Nanobody design against a Limosilactobacillus minor capsid protein

The target is a minor capsid protein from Limosilactobacillus, possibly just one domain of it, and the binder is a 117-residue nanobody.

Target sequence: MDLADRLLDVINGLELPATCYLSAITGKENPELGLLMLPNSNVIWQDYVGNRQEQRVFELTMAGEDEATVNDTLWKVANLIGDPDFTLQSQDDSFIFDLLTVNSFPTLATVDTSNRFIYTFDFTVQVEVYKKGK

Starting nanobody: QVQLVESGGGLVQAGDSLRLSCAASGRTSSIFRLGWFRQAPGKERERVASILPRNDGTDYADSVKGRFTISRDNAKRTLYLQMNTLKPEDTAVYYCAARELNSPPYWGQGTQVTVSS

The two are predicted to dock like this:
């Protein structure tokens, strides 16, 4: 399922002060922007042949020395993906996009020992997965 | 509760066009996604196309892109599938589906489409 890659494409399509990677914050860049898929993904419904609706939870984290830049960057993403008309298209027909819900607005998670502000926001993506015909 | 009734199926020749209709009744205001599925003999049911009532966003299976068009008429509560350049491999029972958010689909009874070579 290429859901995370399509999310990265959309986020990196914005002109942001950091490139988003599918990773935790590592300290390799400053500022740094990372997208994680959290372990709390659930099957909402499934039929006996394996067609299903899933929800997948993501967390976007930004670390940087300028708190306003960190906050503004996450809000640009939240406004884009939280728009009621937001949609994604799989490039390999591995999912159908239903809905993206912002679970929490961007907020300060911590300040690290290097005086970087670390902000996060969480969102859920609901998708449908259908078996391809044989 | 939503009821779906398909119509417009039939026997056609390869290269012909056909338009399927699906009349929706009942509590249709909560429908999140409408779609067409098909099932050929001896095969599993597969997705053909879908549409979101909220913004008319569409999605198509690769096998039908450029040949099939999904549309709807909200005033008539009717979903359509325009099928152009039909091929023998499009032969199947075609099902209309309606889905509320976070619930399994409601299904119609299906309409047979047969494409002869």
């Amino acid at each position: 399922m290429d859901l995370a890659d399509r999310l990265l494409d959309v986020i990196n399509g914005l002109e942001l002060p950091a490139t988003c990677y599918l990773s935790a914050i590592t300290g390799k860049e400053n500022p740094e922007l990372g997208l994680l898929m959290l372990p709390n993904s659930n099957v909402i419904w499934q039929d006996y042949v394996g067609n299903r609706q899933e929800q997948r939870v993501f967390e976007l984290t930004m670390a940087g020395e300028d708190e306003a830049t960190v906050n503004d960057t996450l809000w640009k993403v939240a406004n884009l993906i939280g728009d009621p008309d937001f949609t994604l298209q799989s490039q390999d027909d591995s999912f159908i996009f239903d809905l993206l819900t912002v679970n929490s607005f961007p907020t300060l998670a911590t300040v690290d020992t290097s005086n970087r502000f670390i902000y996060t926001f969480d969102f859920t993506v609901q998708v449908e997965v259908y078996k391809k015909g044989k | 509760q939503v009821q779906l009734v398909e119509s417009g199926g039939g026997l056609v020749q390869a290269g012909d066009s056909l338009r399927l209709s699906c009349a929706a009744s009942g509590r249709t205001s909560s429908i999140f996604r409408l779609g067409w599925f098909r099932q050929a003999p001896g095969k599993e049911r597969e997705r053909v196309a879908s549409i979101l009532p909220r913004n008319d966003g569409t999605d198509y299976a690769d096998s039908v892109k450029g040949r099939f068009t999904i549309s709807r008429d909200n005033a008539k509560r009717t979903l359509y599938l325009q099928m152009n350049t039909l091929k023998p491999e499009d032969t199947a029972v075609y099902y209309c589906a309606a889905r509320e958010l976070n619930s399994p689909p409601y299904w119609g009874q299906g309409t047979q489409v047969t494409v002869s070579s």

The site spans strands carrying target W45, Q53, I96 to L99 and E128, along with nearby loops, and mixes acidic side chains with hydrophobic ones. Numbering runs sequentially along each chain rather than by an antibody scheme. All structures and binding effects here are computed, not measured, and may be mistaken. Each variant is compared with the baseline, the best design up to that point.

L101→Y with S103→E, both in CDR3, is a large predicted regression from the baseline. Binder L101 rests against target L99, and the backbone of binder S103 hydrogen-bonds to target W45. The variant cannot be placed reliably on the target. Tyrosine may fit poorly where leucine sat, but the substitutions are not separated here.

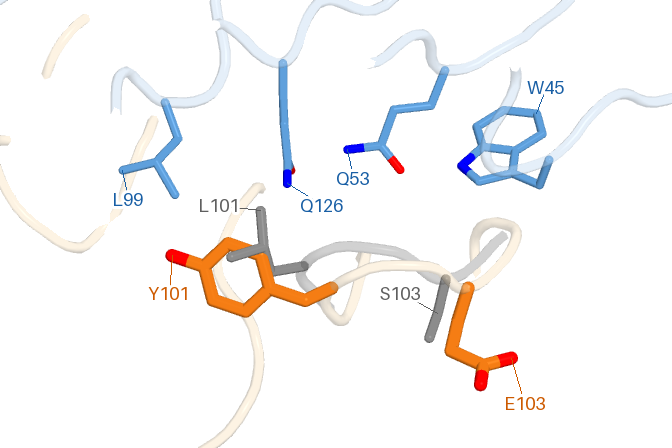
L101→Y and S103→E near target W45, Q53, L99 and Q126, with old side chains in gray, new ones in orange and target residues in blue. The close-ups each come from a single predicted structure, whose polar contacts are dashed; the text follows the consensus of the predictions, so the two can differ.

For the R54→F, R99→H variant, binding probably deteriorates sharply. Binder R54 in CDR2 only grazes the target. Binder R99 in CDR3 forms salt bridges with target D98 and E128, hydrogen-bonds to Q53 and lies against W45. Histidine is shorter and mostly uncharged, which may explain why no dependable pose emerges.

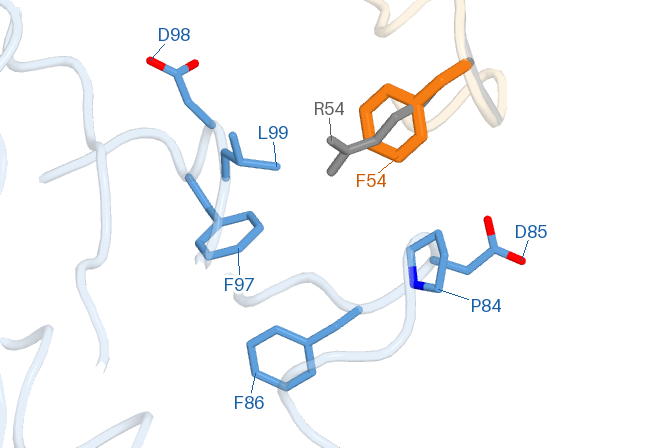
R54→F, with the variant laid onto the earlier pose, near target P84, F86, D98 and L99.

If we introduce R33→V and P104→R, we expect looser binding. Binder R33 in CDR1 pairs with target D98 and E128 and hydrogen-bonds to the F97 backbone, whereas valine makes no lasting contact. The nanobody adopts a different pose, with CDR3 position 104 leaving target W45 to form a salt bridge with D98 and touch L99. The new arginine apparently does not make up for what is lost.

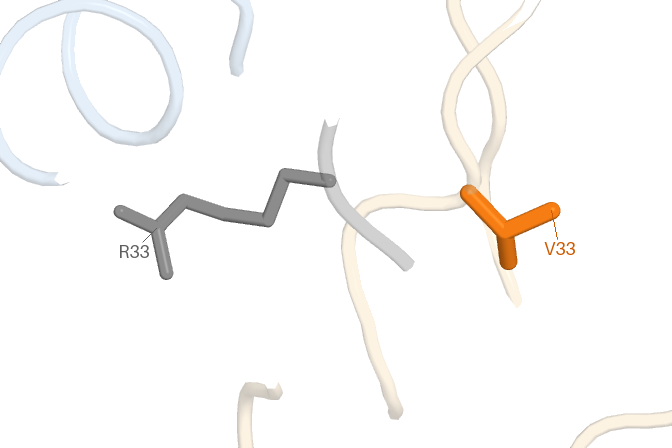
R33→V, with the old binder laid onto the variant's pose and no target residue near enough to draw.

The variant N55→Y, R99→Y, L101→Y is predicted to be strongly affinity-lowering. Binder N55 in CDR2 only brushes target D85, while R99 and L101 reach the strands around target D98 and L99. No reliable pose is found. Tyrosine could stack on target W45, but it offers the acidic residues no positive charge.

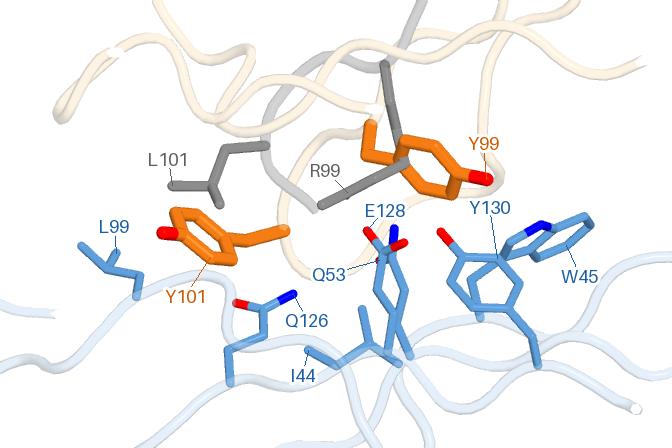
R99→Y and L101→Y near target W45, Q53, L99 and E128.

The binder receives S50→N, P104→I and P105→Q, and the predicted outcome is a steep decline. Binder S50 in CDR2 lightly touches target I96, and both CDR3 prolines sit against target W45. The variant has no well-defined placement. Proline rings suit an aromatic face and stiffen a loop, so replacing them may cost both packing and shape.

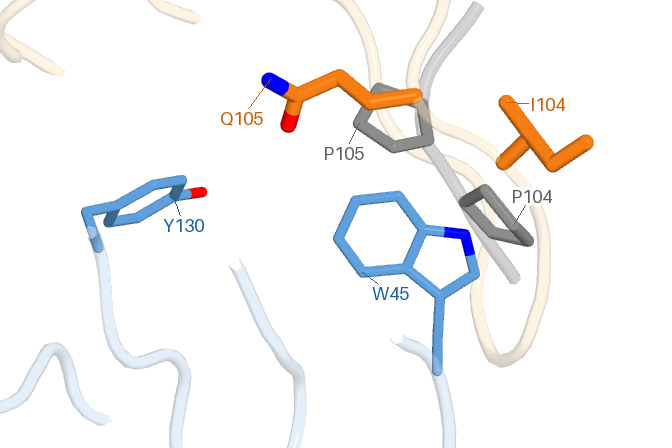
P104→I and P105→Q near target W45 and Y130.

F32→Y with R99→T is modelled as a large regression. Binder F32 in CDR1 lies against target D98, and tyrosine adds only a hydroxyl. Threonine at 99 is too short and neutral to reproduce the salt bridges to target D98 and E128. That seems the likelier reason the pose becomes uncertain, though neither substitution is tested alone.

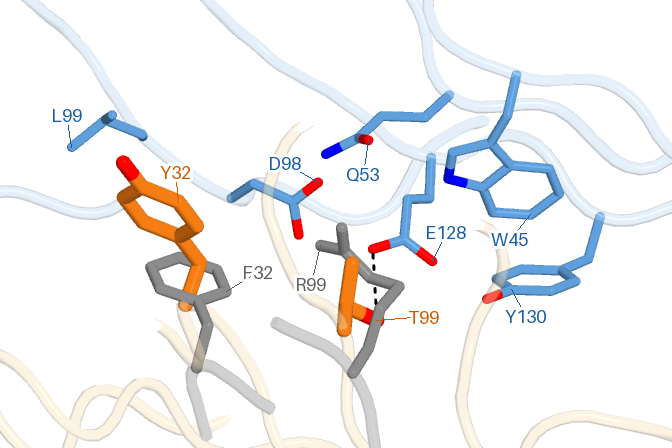
R99→T and F32→Y near target W45, Q53, D98 and E128.

For F32→K with S50→M, predicted binding deteriorates greatly. Lysine might seem a natural partner for target D98, but it gives up the flat ring of binder F32. Methionine adds bulk where the small binder S50 skims target I96. With no trustworthy pose, either could be responsible.

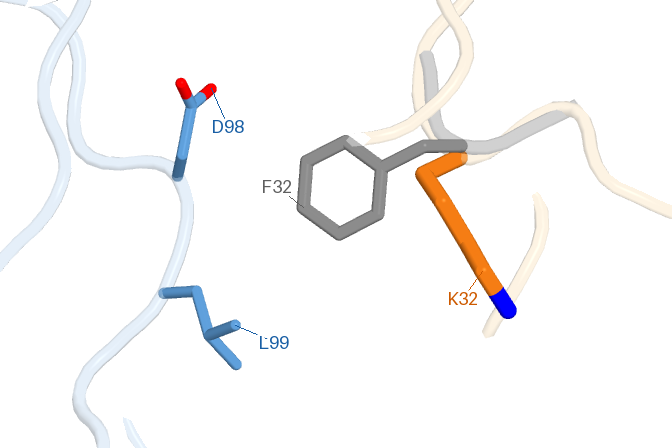
F32→K near target D98 and L99.

With N102→L and P104→V, we expect much looser binding. In the baseline, binder N102 in CDR3 touches target I44 and binder P104 meets W45. Hydrophobic replacements look reasonable for these partners, yet the variant finds no convincing placement. The loop may need the polar amide or the proline's rigidity.

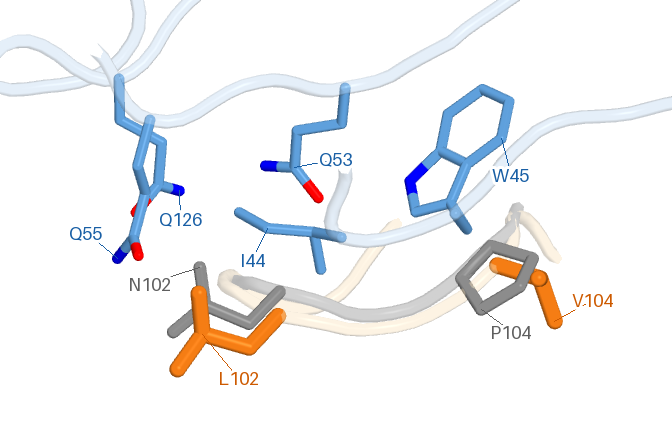
N102→L and P104→V near target I44, W45 and Q53.

The variant R99→M, S103→L, P104→G is computed to be strongly affinity-lowering. Methionine keeps much of arginine's length without its charge, leucine enlarges a position whose backbone bonds to target W45, and glycine removes a ring that rests on that tryptophan. No dependable pose remains, plausibly because CDR3 loses both charge pairing and stiffness.

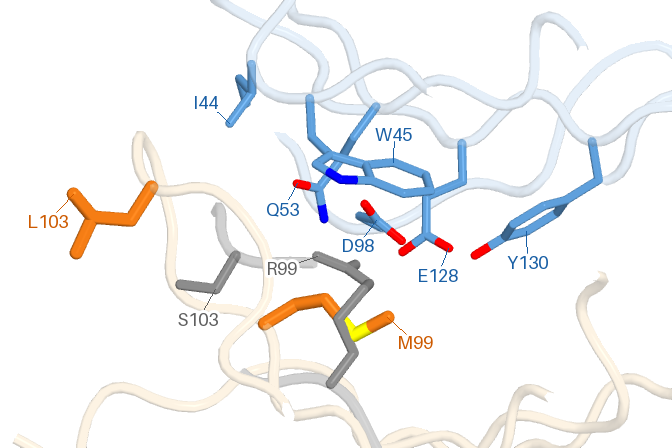
R99→M and S103→L near target W45, Q53, D98 and E128.

The substitutions D59→H and S103→M bring a large predicted decline. Binder D59 in CDR2 lies against target I96, and S103 bonds to target W45 through its backbone. Both replacements are bulkier, and the variant cannot be positioned with confidence. The baseline contacts do not reveal which one matters.

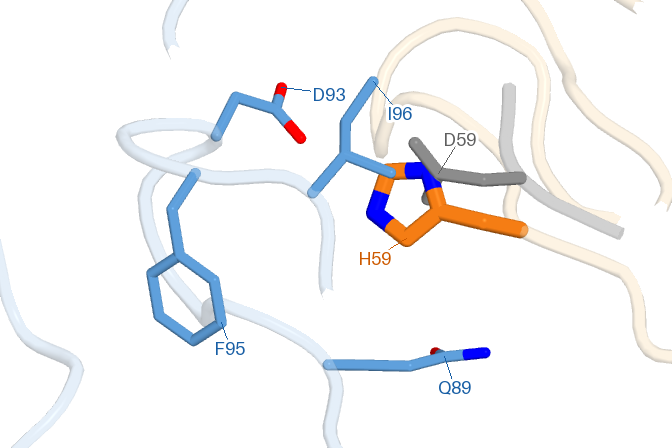
D59→H near target Q89, D93, F95 and I96.

E100→Y with S103→E, both in CDR3, is a predicted improvement, and both are carried into a new baseline. Binder position 100 has no persistent target contact before or after, and E103 keeps the backbone hydrogen bond to target W45, so the contacts do not explain the gain. Since glutamate at 103 is tolerated here, L101→Y becomes the likelier cause of the earlier loss with that pair.

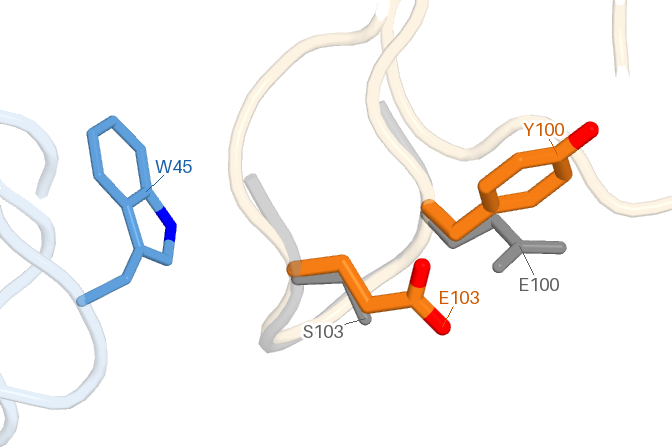
S103→E and E100→Y near target W45.

For the S30→D, P53→V, G57→S variant, binding probably improves, and all three substitutions join the baseline. Binder positions 30 in CDR1 and 53 in CDR2 stay without stable target contacts. S57 in CDR2 supplies a hydroxyl that glycine lacks and hydrogen-bonds to target T87. Binder R54 also gains a hydrogen bond to the backbone of target D98, while binder F32 and L101 lose contact with target L99. A better-seated CDR2 may account for the gain, but no single substitution can be credited.

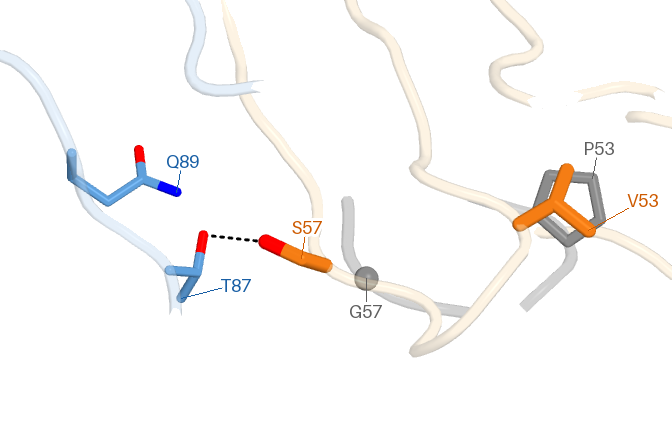
G57→S and P53→V near target T87 and Q89.

If we introduce R33→N, P104→L and P105→I, we expect far looser binding. Asparagine lacks the reach and charge that binder R33 brings to target D98 and E128, and both proline rings on target W45 are replaced. No reliable pose is obtained, consistent with the earlier losses involving these positions.

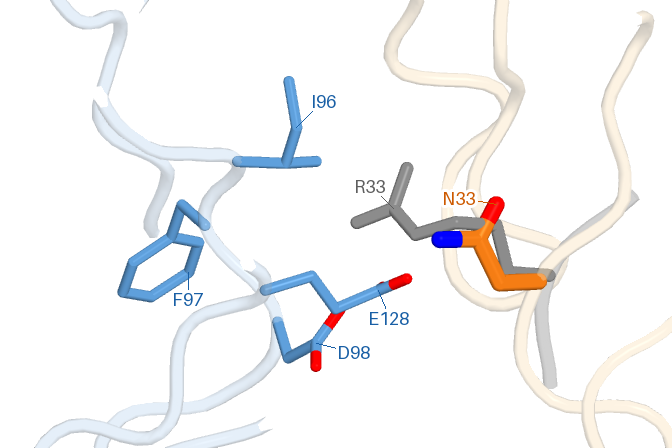
R33→N, with the variant laid onto the earlier pose, near target I96, F97, D98 and E128.

The variant T58→S, P105→S is predicted to be affinity-lowering. Serine at binder position 58 in CDR2 preserves the backbone hydrogen bond to target Q89, but serine at 105 loses hold of target W45. New packing of binder K43 on target K134 and binder S57 on target T87 does not appear to compensate. The lost proline contact is the more plausible cause.

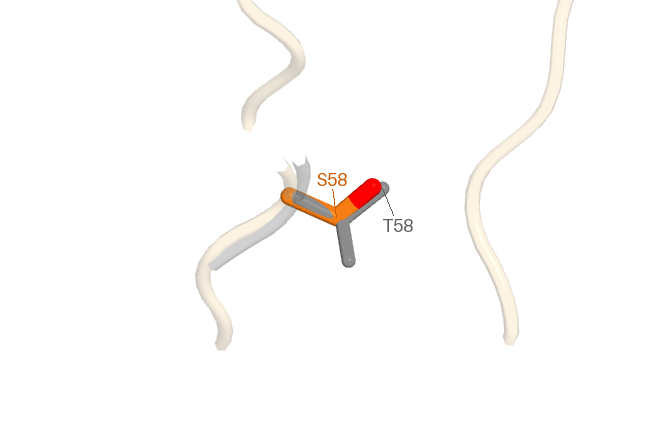
T58→S, with no target residue near enough to draw.

The binder receives F32→Y, N102→L and P104→Y, and the computed outcome is a steep decline. In this baseline binder N102 hydrogen-bonds to target Q53 as well as touching I44, and leucine cannot make that bond. The tyrosines alter the packing on target D98 and W45. The pose is too uncertain to apportion the loss.

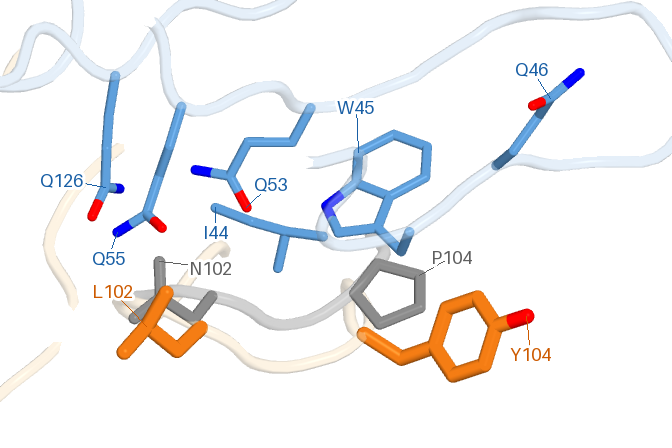
N102→L and P104→Y near target I44, W45 and Q53.

The best design overall carries S30→D, P53→V, G57→S, E100→Y and S103→E. It is predicted to bind far better than the starting nanobody, with moderate confidence in its modelled interface.

Final nanobody: QVQLVESGGGLVQAGDSLRLSCAASGRTSDIFRLGWFRQAPGKERERVASILVRNDSTDYADSVKGRFTISRDNAKRTLYLQMNTLKPEDTAVYYCAARYLNEPPYWGQGTQVTVSS

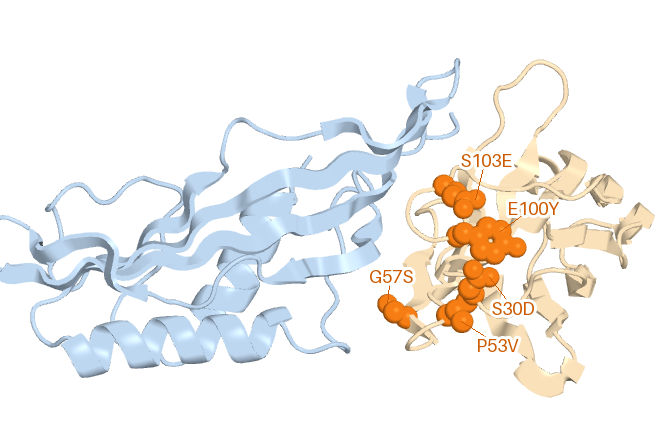
The final complex, with the target in pale blue, the binder in pale orange and side chains that differ from the start as orange spheres.

The predictions favor long, positive side chains at binder positions 33 and 99, where arginines meet target D98 and E128. They favor prolines at 104 and 105 against target W45, a polar amide at 102 near Q53, and phenylalanine at 32 beside D98. In CDR2, a small hydroxyl at 57 suits target T87, alongside hydrogen bonds from R54 and the backbone of T58. The binder framework also takes part, with R47 pairing with target D93 and joining F37 against Y130.

The predictions argue against removing those arginines or prolines and, less clearly, against adding bulk at binder positions 50, 59 or 101. Because substitutions always come in groups, these preferences are inferences. The predicted gains come from leaving the core intact and varying positions that have no steady target contact or bond only through their backbone.